# Nanobody variants against the regulator MntR

The target is MntR, a Mn-dependent transcriptional regulator from Cytobacillus.

Target sequence: MIPIRIKRYILEIYILQEAHGYAAISGIAKAVKVTASAASKMAGKLKEDGYIYFQPYGTVTLTKHGADLGKKLFQDHQVLMEFYQIIGVEEKQIRQKVREAEMHLGSEVIFKIKSFIEKHKKNA

Starting nanobody (VHH), numbered sequentially along the chain: QLQLVESGGGLVQAGGSMRLSCAASGMIFSNLMGWHRQAPGKQRELVAKILLDYTGYDDSVKGRFTISRDNTKNTVYLQMNSLKVEDTAVYYCAATVTQNDPTTYWGQGTQVTVSS

A model of the two together, with the target as the first chain:
């Protein structure tokens, strides 16, 4: 079972890499809502665990292993973003509500939510 | 199948401003959205992109162009200020849906012509 804290970092790194092609430690710290020192320390652990390529003072990019996990987590993120929009959560609250839920619902529940969304689109 | 429809192009004098809109037929909320342009005889090039709160711009348009998104309208905008003759191109809206095999959907394009 991968710790939720590690999943949070990998998801945010994935998003930054999709947006910019790389992630800087300062960007990761801001996205995860931690200090730059904490982000740098975790980046070292993520490198040791094989999730990222990382050099001190340099940029972070995901390994294939990290990108596979990041992609899965981002797909879950997108499912929940769309679900909350469909059920009428206010737009400015959606991202925070997804952040609160996405690491806790589990793959089976998120898959069922995805199925609901697909049926909703067909009936709309 | 996501459909994208651009609008807002036309003729504008150099130094002027113009706003392009891209209406999507489906939810675009966390997709990578972008504007590309293609001048006559040139390759299509990325102008601006947006993913969640993150934006990126080609160096030739930084400080002059702004990409934004209205999630309630499923619409992406490109605000173009201080337009130059070299900005003349067909502008395309693009959406990349991140699945196992990422797919990019394109609009039909809208012509922007900047006269001196």
């Amino acid at each position: 079972m991968i710790p939720i804290r590690i999943k949070r970092y990998i998801l945010e790194i994935y998003i930054l890499q999709e947006a910019h092609g790389y992630a800087a430690i300062s960007g990761i710290a801001k996205a995860v809502k931690v200090t730059a020192s904490a982000a740098s320390k975790m980046a070292g652990k993520l490198k040791e665990d094989g999730y990222i390529y990382f050099q001190p003072y340099g940029t972070v990019t995901l390994t294939k292993h990290g990108a596979d996990l990041g992609k899965k987590l981002f797909q879950d993120h997108q499912v929940l973003m769309e679900f909350y929009q469909i059920i009428g959560v206010e737009e400015k609250q959606i991202r925070q509500k997804v952040r609160e839920a996405e690491m806790h619902l589990g793959s089976e529940v998120i898959f069922k939510i995805k199925s609901f969304i697909e049926k909703h689109k067909k009936n709309a | 199948q996501l459909q994208l429809v651009e609008s807002g192009g036309g003729l504008v004098q150099a130094g002027g401003s113009m706003r392009l809109s891209c209406a999507a037929s489906g939810m675009i909320f966390s997709n990578l959205m972008g504007w590309h342009r293609q001048a006559p005889g040139k390759q299509r090039e990325l102008v601006a992109k947006i993913l969640l709160d993150y934006t990126g711009y080609d160096d030739s348009v930084k400080g002059r162009f702004t990409i934004s998104r209205d999630n309630t309208k499923n619409t992406v905008y490109l605000q173009m200020n201080s337009l130059k003759v070299e900005d003349t191109a067909v502008y395309y809206c693009a959406a990349t849906v991140t699945q196992n095999d990422p797919t990019t959907y394109w609009g039909q394009g809208t012509q922007v012509t900047v006269s001196s």

Every structure and binding effect described here is computed rather than measured.

1. F29Y in CDR1 and K49E in CDR2 together make predicted binding much weaker than for the starting nanobody, which remains the reference. There, Phe29 rests against the target's Met81 and Ile94, and Lys49 hydrogen-bonds to the backbone of target Ala19. The variant cannot be placed reliably on MntR. Glutamate cannot replace lysine as a hydrogen-bond donor, and the new hydroxyl may sit poorly among nonpolar side chains, so either change could be responsible.

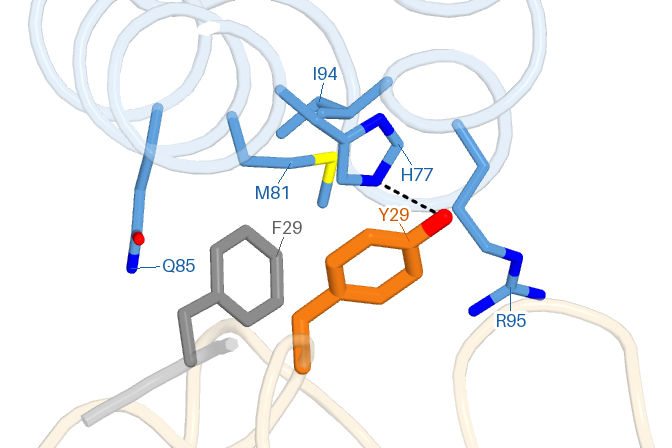
F29Y near target Met81, Gln85 and Ile94, with the old side chain in gray, the new one in orange and the target's residues in blue. In every panel, a dashed line is a polar contact in that particular model; some don't hold up in repeat predictions, and the text doesn't count them.

2. With Y54I in CDR2, the design is expected to be a weaker binder. Tyr54 lies across a helical stretch of the target formed by Ile15, Leu16, Ala19 and His20, and isoleucine reaches the same residues. Presumably a compact, branched side chain covers this surface less well than a broad, flat ring.

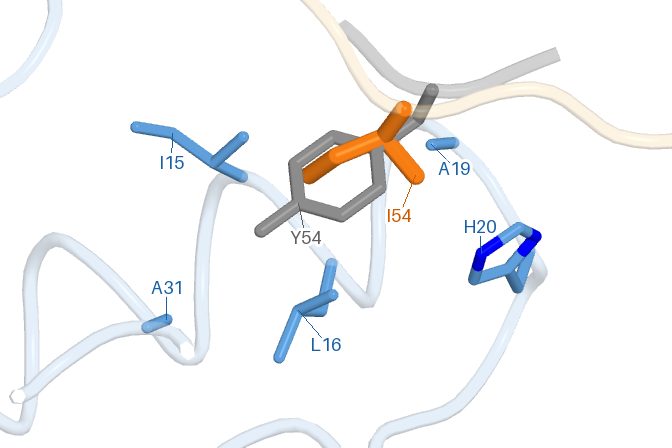
Y54I beside the target's Ile15, Leu16, Ala19 and His20.

3. L51E, also in CDR2, gives much weaker predicted binding. Leu51 sits against target Glu18 and Ala19, whereas the glutamate variant has no well-defined binding mode. The change removes nonpolar surface and would put a carboxylate beside that of Glu18, so both desolvation and charge repulsion are likely costs.

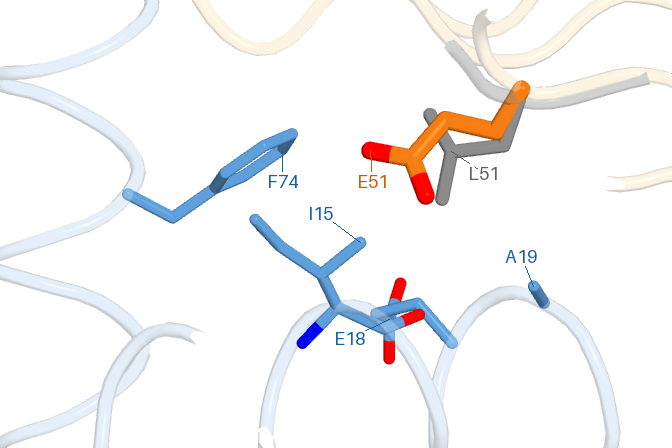
L51E, with the variant superimposed on the reference pose, near target Ile15, Glu18, Ala19 and Phe74.

4. Combining F29L with Q99Y in CDR3 leaves predicted binding about the same, and neither change is kept. Leu29 still meets target Met81 but no longer reaches Ile94. Gln99 only grazes target Gln75 and Lys114, and Tyr99 finds no consistent partner. Unless the changes offset each other, neither original side chain seems to contribute much.

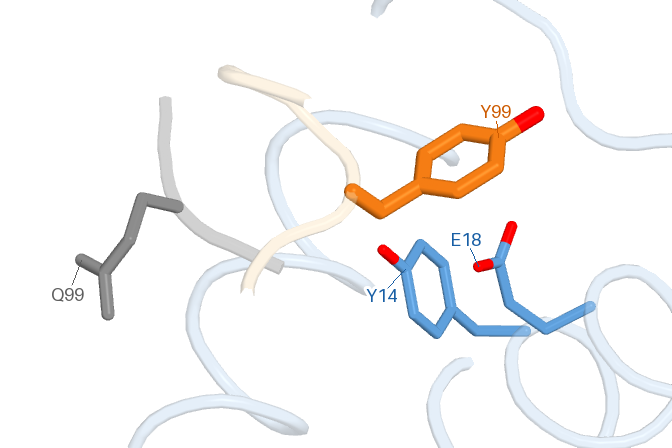
Q99Y near target Tyr14 and Glu18, with the old binder superimposed on the new pose.

5. For N100D in CDR3, predicted binding is essentially unchanged, and the reference stays. Both asparagine and aspartate hydrogen-bond to target Lys71 through their backbone. A main-chain bond need not depend on the side chain, and the added negative charge makes no salt bridge with that lysine.

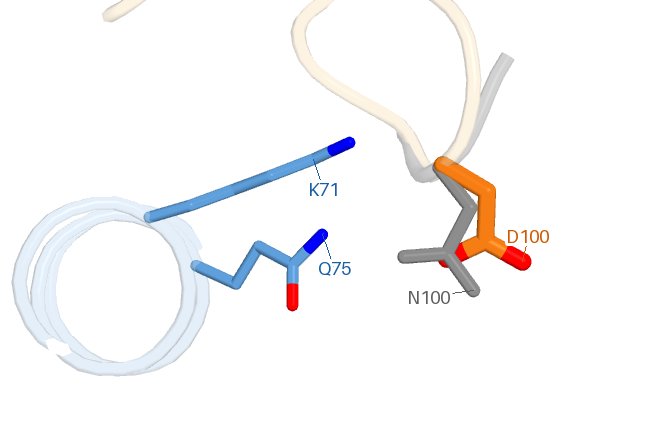
N100D alongside Lys71 and Gln75 of the target.

6. The Y54V design is expected to be a weaker binder. Valine keeps the tyrosine's contacts with target Ile15, Leu16, Ala19 and His20. Nearby, the binder's Lys49 and Leu51 gain contact with target Ala19 and Ile15, respectively, and its Thr55 backbone hydrogen-bonds to target His20. These additions apparently fail to make up for the missing ring, so more contacts need not mean a better fit.

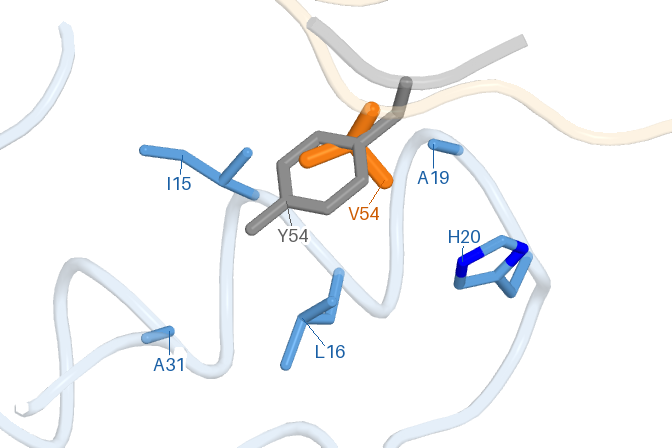
Y54V against target Ile15, Leu16, Ala19 and His20.

7. When N31L in CDR1 is paired with D53T in CDR2, predicted binding is weaker. Asn31 has only a glancing contact with target Gln78, and Leu31 has no stable one. Asp53 forms a salt bridge with target Arg95, which threonine merely brushes. The lost charge pair is the likelier cause, though it is not isolated here, and new hydrogen bonds between binder Gln99 and target Glu18 do not rescue the design.

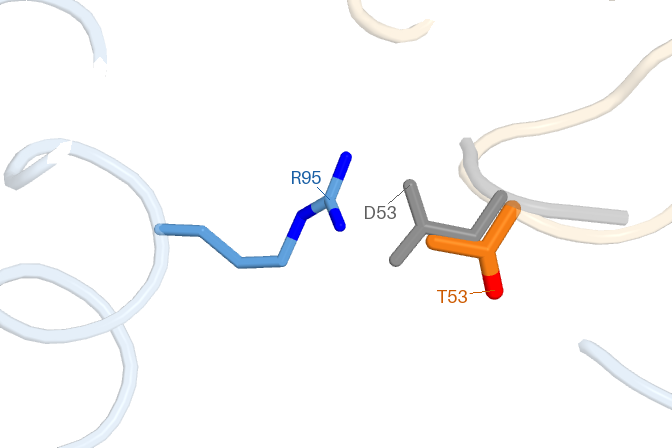
D53T next to the target's Arg95.

8. Y54D makes predicted binding much weaker. The tyrosine's contacts with target Ile15, Leu16, Ala19 and His20 give way to a complex with no dependable orientation. Isoleucine and valine at least preserve a bound pose, which suggests that this largely nonpolar patch is especially ill suited to a short, charged side chain.

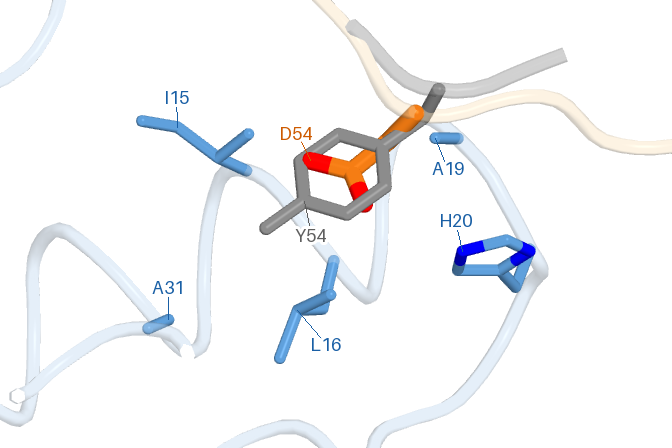
Y54D with target Ile15, Leu16, Ala19, His20 and Ala31.

9. With M27T in CDR1, predicted binding stays about level, and methionine is retained. Met27 extends along target Glu82 and Gln85, while the shorter threonine reaches only Glu82. The contact with Gln85 therefore seems to be worth little on this polar surface.

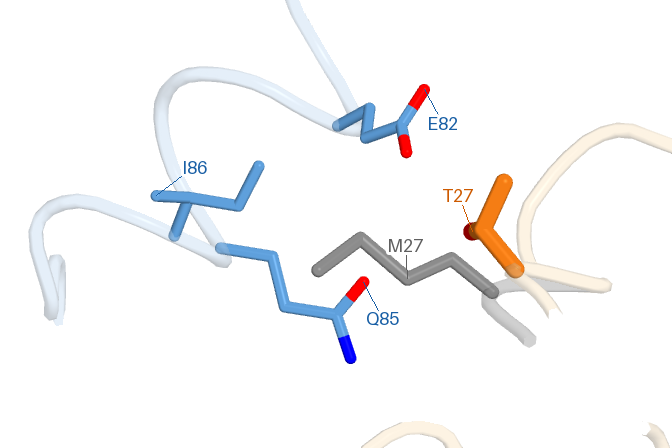
M27T near target Glu82, Gln85 and Ile86.

10. The design carrying L32K in CDR1 is expected to be a stronger binder and becomes the reference. Leu32 hardly reaches target Glu18. Lysine lies along that residue, forms a salt bridge with its carboxylate and hydrogen-bonds to its backbone. A long, positive side chain appears to make use of an acidic site to which leucine offers little.

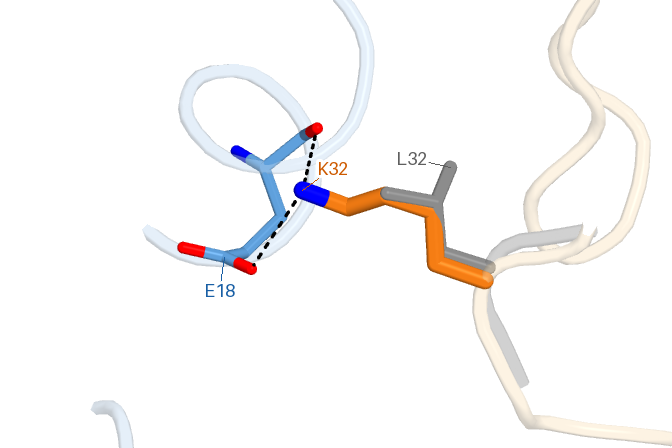
L32K beside Glu18 of the target.

11. D53E, made on the Lys32 design, gives stronger predicted binding and is carried forward. Both acids form a salt bridge with target Arg95, so the type of contact does not explain the gain. Glutamate's extra methylene may let the charges meet with better geometry or less strain on the loop.

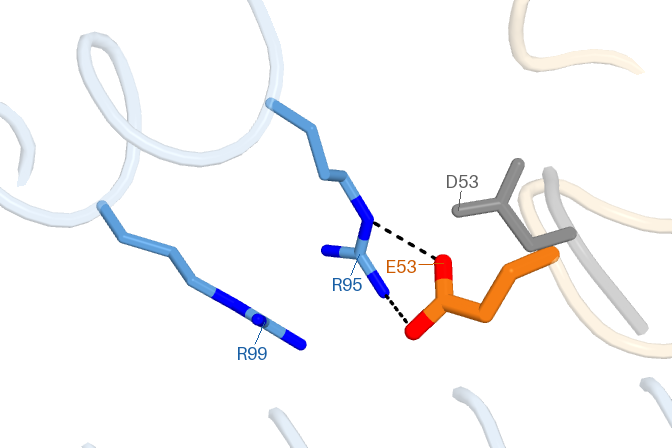
D53E with the target's Arg95 and Arg99.

12. Predicted binding is much weaker with L51N. Leucine's contacts with target Glu18 and Ala19 are replaced by no convincing arrangement of the complex. Asparagine is close to leucine in size and is uncharged, so repulsion cannot be the whole story at this position. A polar group probably pays too much to shed its water here.

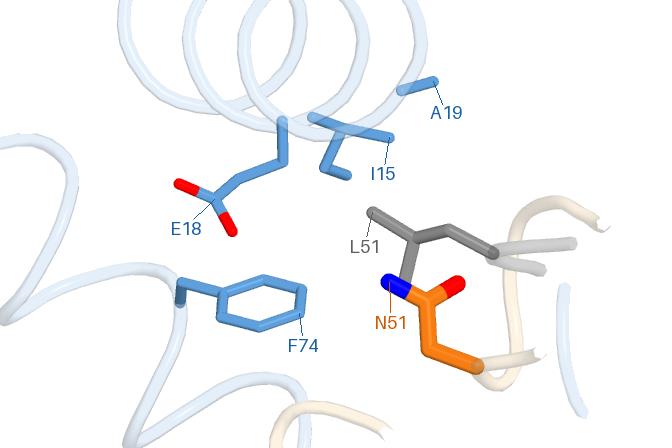
L51N among target Ile15, Glu18, Ala19 and Phe74.

13. F29S in CDR1 with T55L in CDR2 yields a design expected to be a stronger binder, and both changes join the reference. Ser29 gives up the ring's packing with target Met81 and Ile94 and only skims Met81 and Gln85. Binder residue 55 stays at the fringe of target His20. In the framework, Thr72 gains contact with target Glu91, while Asn71 loses a backbone hydrogen bond to target Gln85. The nanobody may settle a little differently, but these contacts do not clearly explain the gain, and neither change can be credited alone.

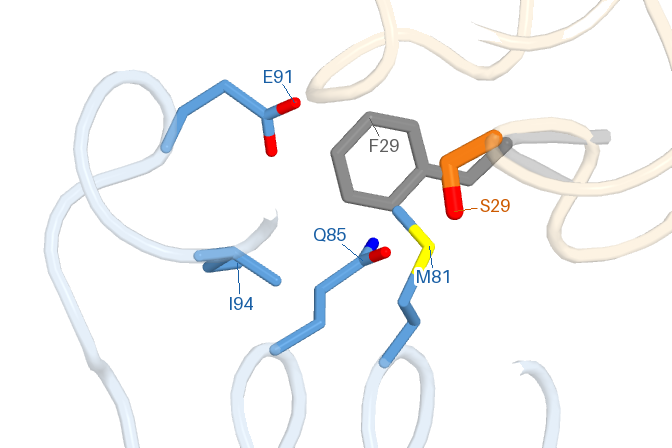
F29S near target Met81, Gln85, Glu91 and Ile94.

14. Q99G in CDR3 makes no appreciable difference to predicted binding and is not adopted. In the current reference, the Gln99 backbone hydrogen-bonds to target Gln75, whereas glycine has only faint contact with Lys71 and Gln75. Binder Asn100 also loses its bond to target Lys71, but binder Thr98 gains one to target Gln78. The loop seems able to trade polar contacts at little cost.

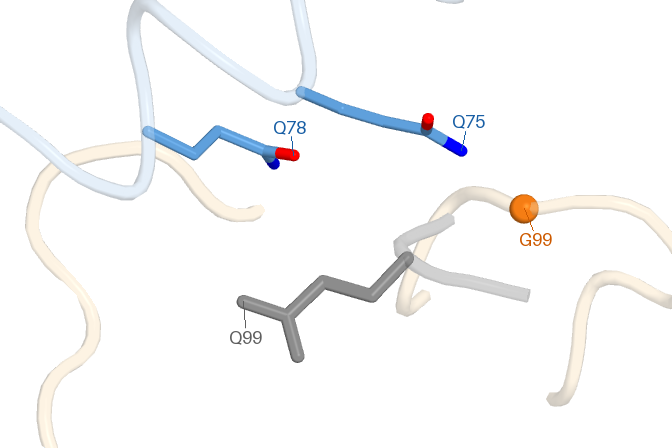
Q99G alongside target Gln75 and Gln78.

15. Together, Y54M and N100S give much weaker predicted binding. In the reference, Tyr54 covers the target patch between Ile15 and His20 and the Asn100 backbone bonds to target Lys71, but the variant has no trustworthy placement. Since position 100 tolerates aspartate and the other Tyr54 replacements all lose ground, suspicion falls on exchanging a rigid ring for flexible methionine, although the pair cannot prove it.

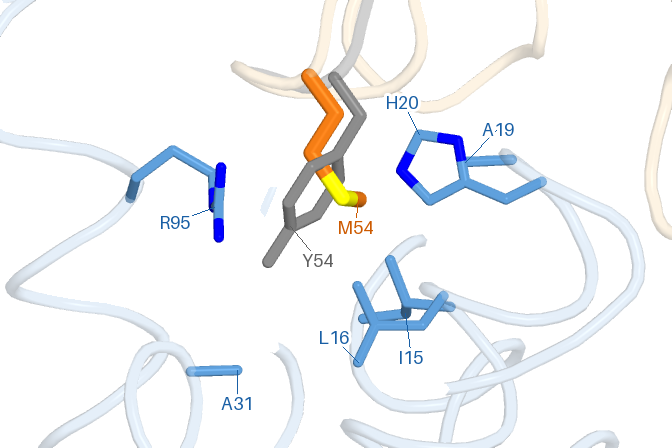
Y54M with target Ile15, Leu16, Ala19, His20 and Arg95.

16. The L51I design is expected to be a much weaker binder. Isoleucine keeps leucine's contact with target Ala19 but loses Glu18. In CDR3, Thr98 gains a hydrogen bond to target Gln78 and Asn100 loses its bond to target Lys71. Leucine and isoleucine are nonpolar isomers, so shape is the likely issue: branching next to the backbone may keep the side chain from filling the space beside Glu18.

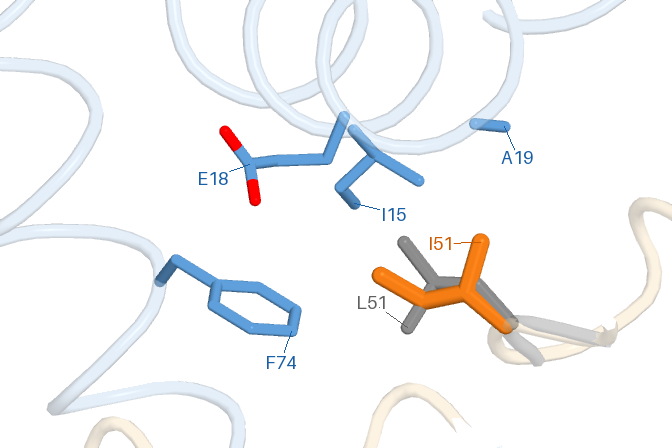
L51I next to target Ile15, Glu18, Ala19 and Phe74.

17. With E53G, predicted binding is much weaker. In this reference Glu53 forms salt bridges with target Arg95 and Arg99, and glycine retains only a marginal contact with Arg95. The binder's Met27, Lys32 and Leu52 also lose packing against target Met81, Glu18 and Arg95, respectively. The acid may thus help seat the whole interface, and glycine's flexibility could loosen CDR2 as well.

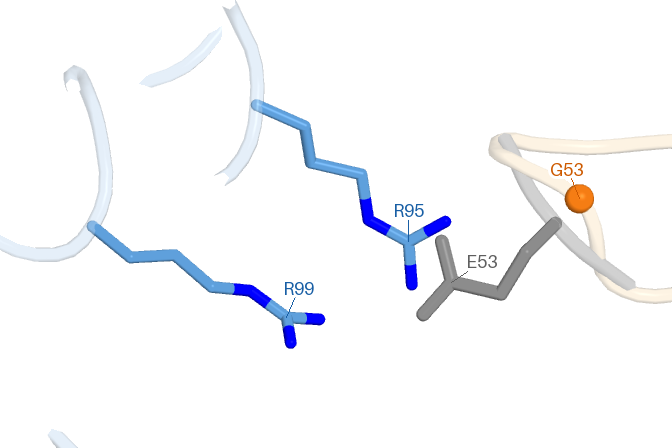
E53G beside Arg95 and Arg99 of the target.

18. M27H combined with L51Y gives weaker predicted binding, so the reference stands. His27 keeps contact with target Glu82 and hydrogen-bonds to Gln85, but loses Met81. Tyr51 holds target Glu18 and Ala19 and adds Phe74. Elsewhere, binder Lys49 loses its bond to target Ala19, and binder Thr72 leaves target Glu91. The binder's Ser30 now bonds to target Gln78 through its side chain instead of its backbone, and its Asn71 regains the bond to target Gln85. The larger ring may displace its neighbors, but the two changes cannot be separated.

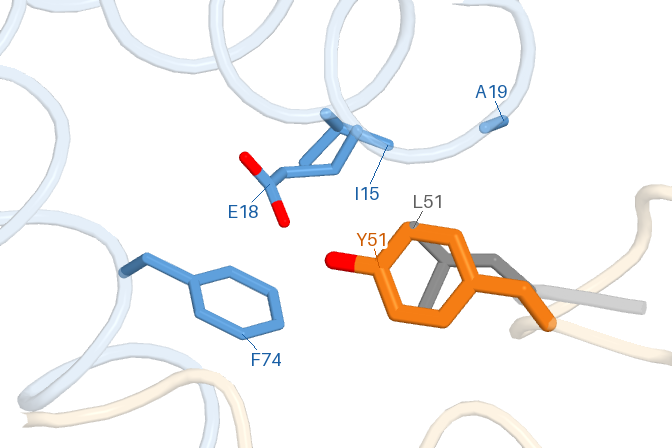
L51Y among the target's Ile15, Glu18, Ala19 and Phe74.

The best overall is design 13, which carries F29S, L32K, D53E and T55L and is expected to be a much stronger binder than the starting nanobody.

Final sequence: QLQLVESGGGLVQAGGSMRLSCAASGMISSNKMGWHRQAPGKQRELVAKILLEYLGYDDSVKGRFTISRDNTKNTVYLQMNSLKVEDTAVYYCAATVTQNDPTTYWGQGTQVTVSS

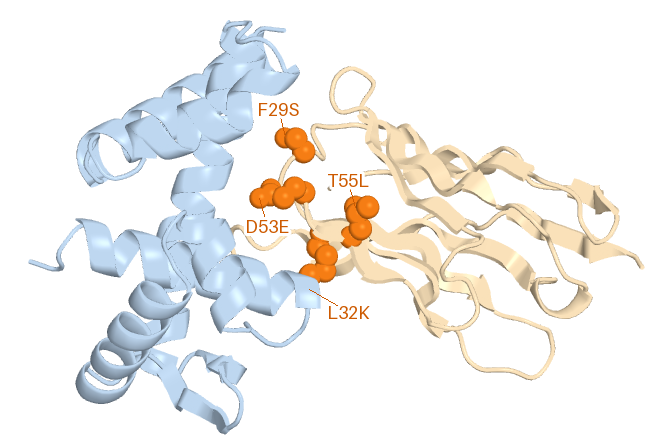
The final complex, with MntR in pale blue, the nanobody in pale orange and the side chains that differ from the start as orange spheres.

The predictions favor a binder that fits CDR2 closely against the target helix from Ile15 to His20 and adds complementary charges around it. On the binder, that means tyrosine at 54 to cover the largely nonpolar patch, and specifically leucine at 51 against target Glu18 and Ala19. Lysine at 32 pairs with target Glu18, and glutamate at 53, preferred to aspartate, engages target Arg95 and Arg99. The bond from binder Lys49 to the target's Ala19 backbone looks worth keeping, though that residue is never changed alone.

Binder positions 27, 29, 99 and 100 appear more forgiving, and Ser29 and Leu55 are supported only as a pair. The predictions argue against polar or beta-branched residues at 51, aliphatic or acidic replacements for Tyr54, and removing the negative charge at 53.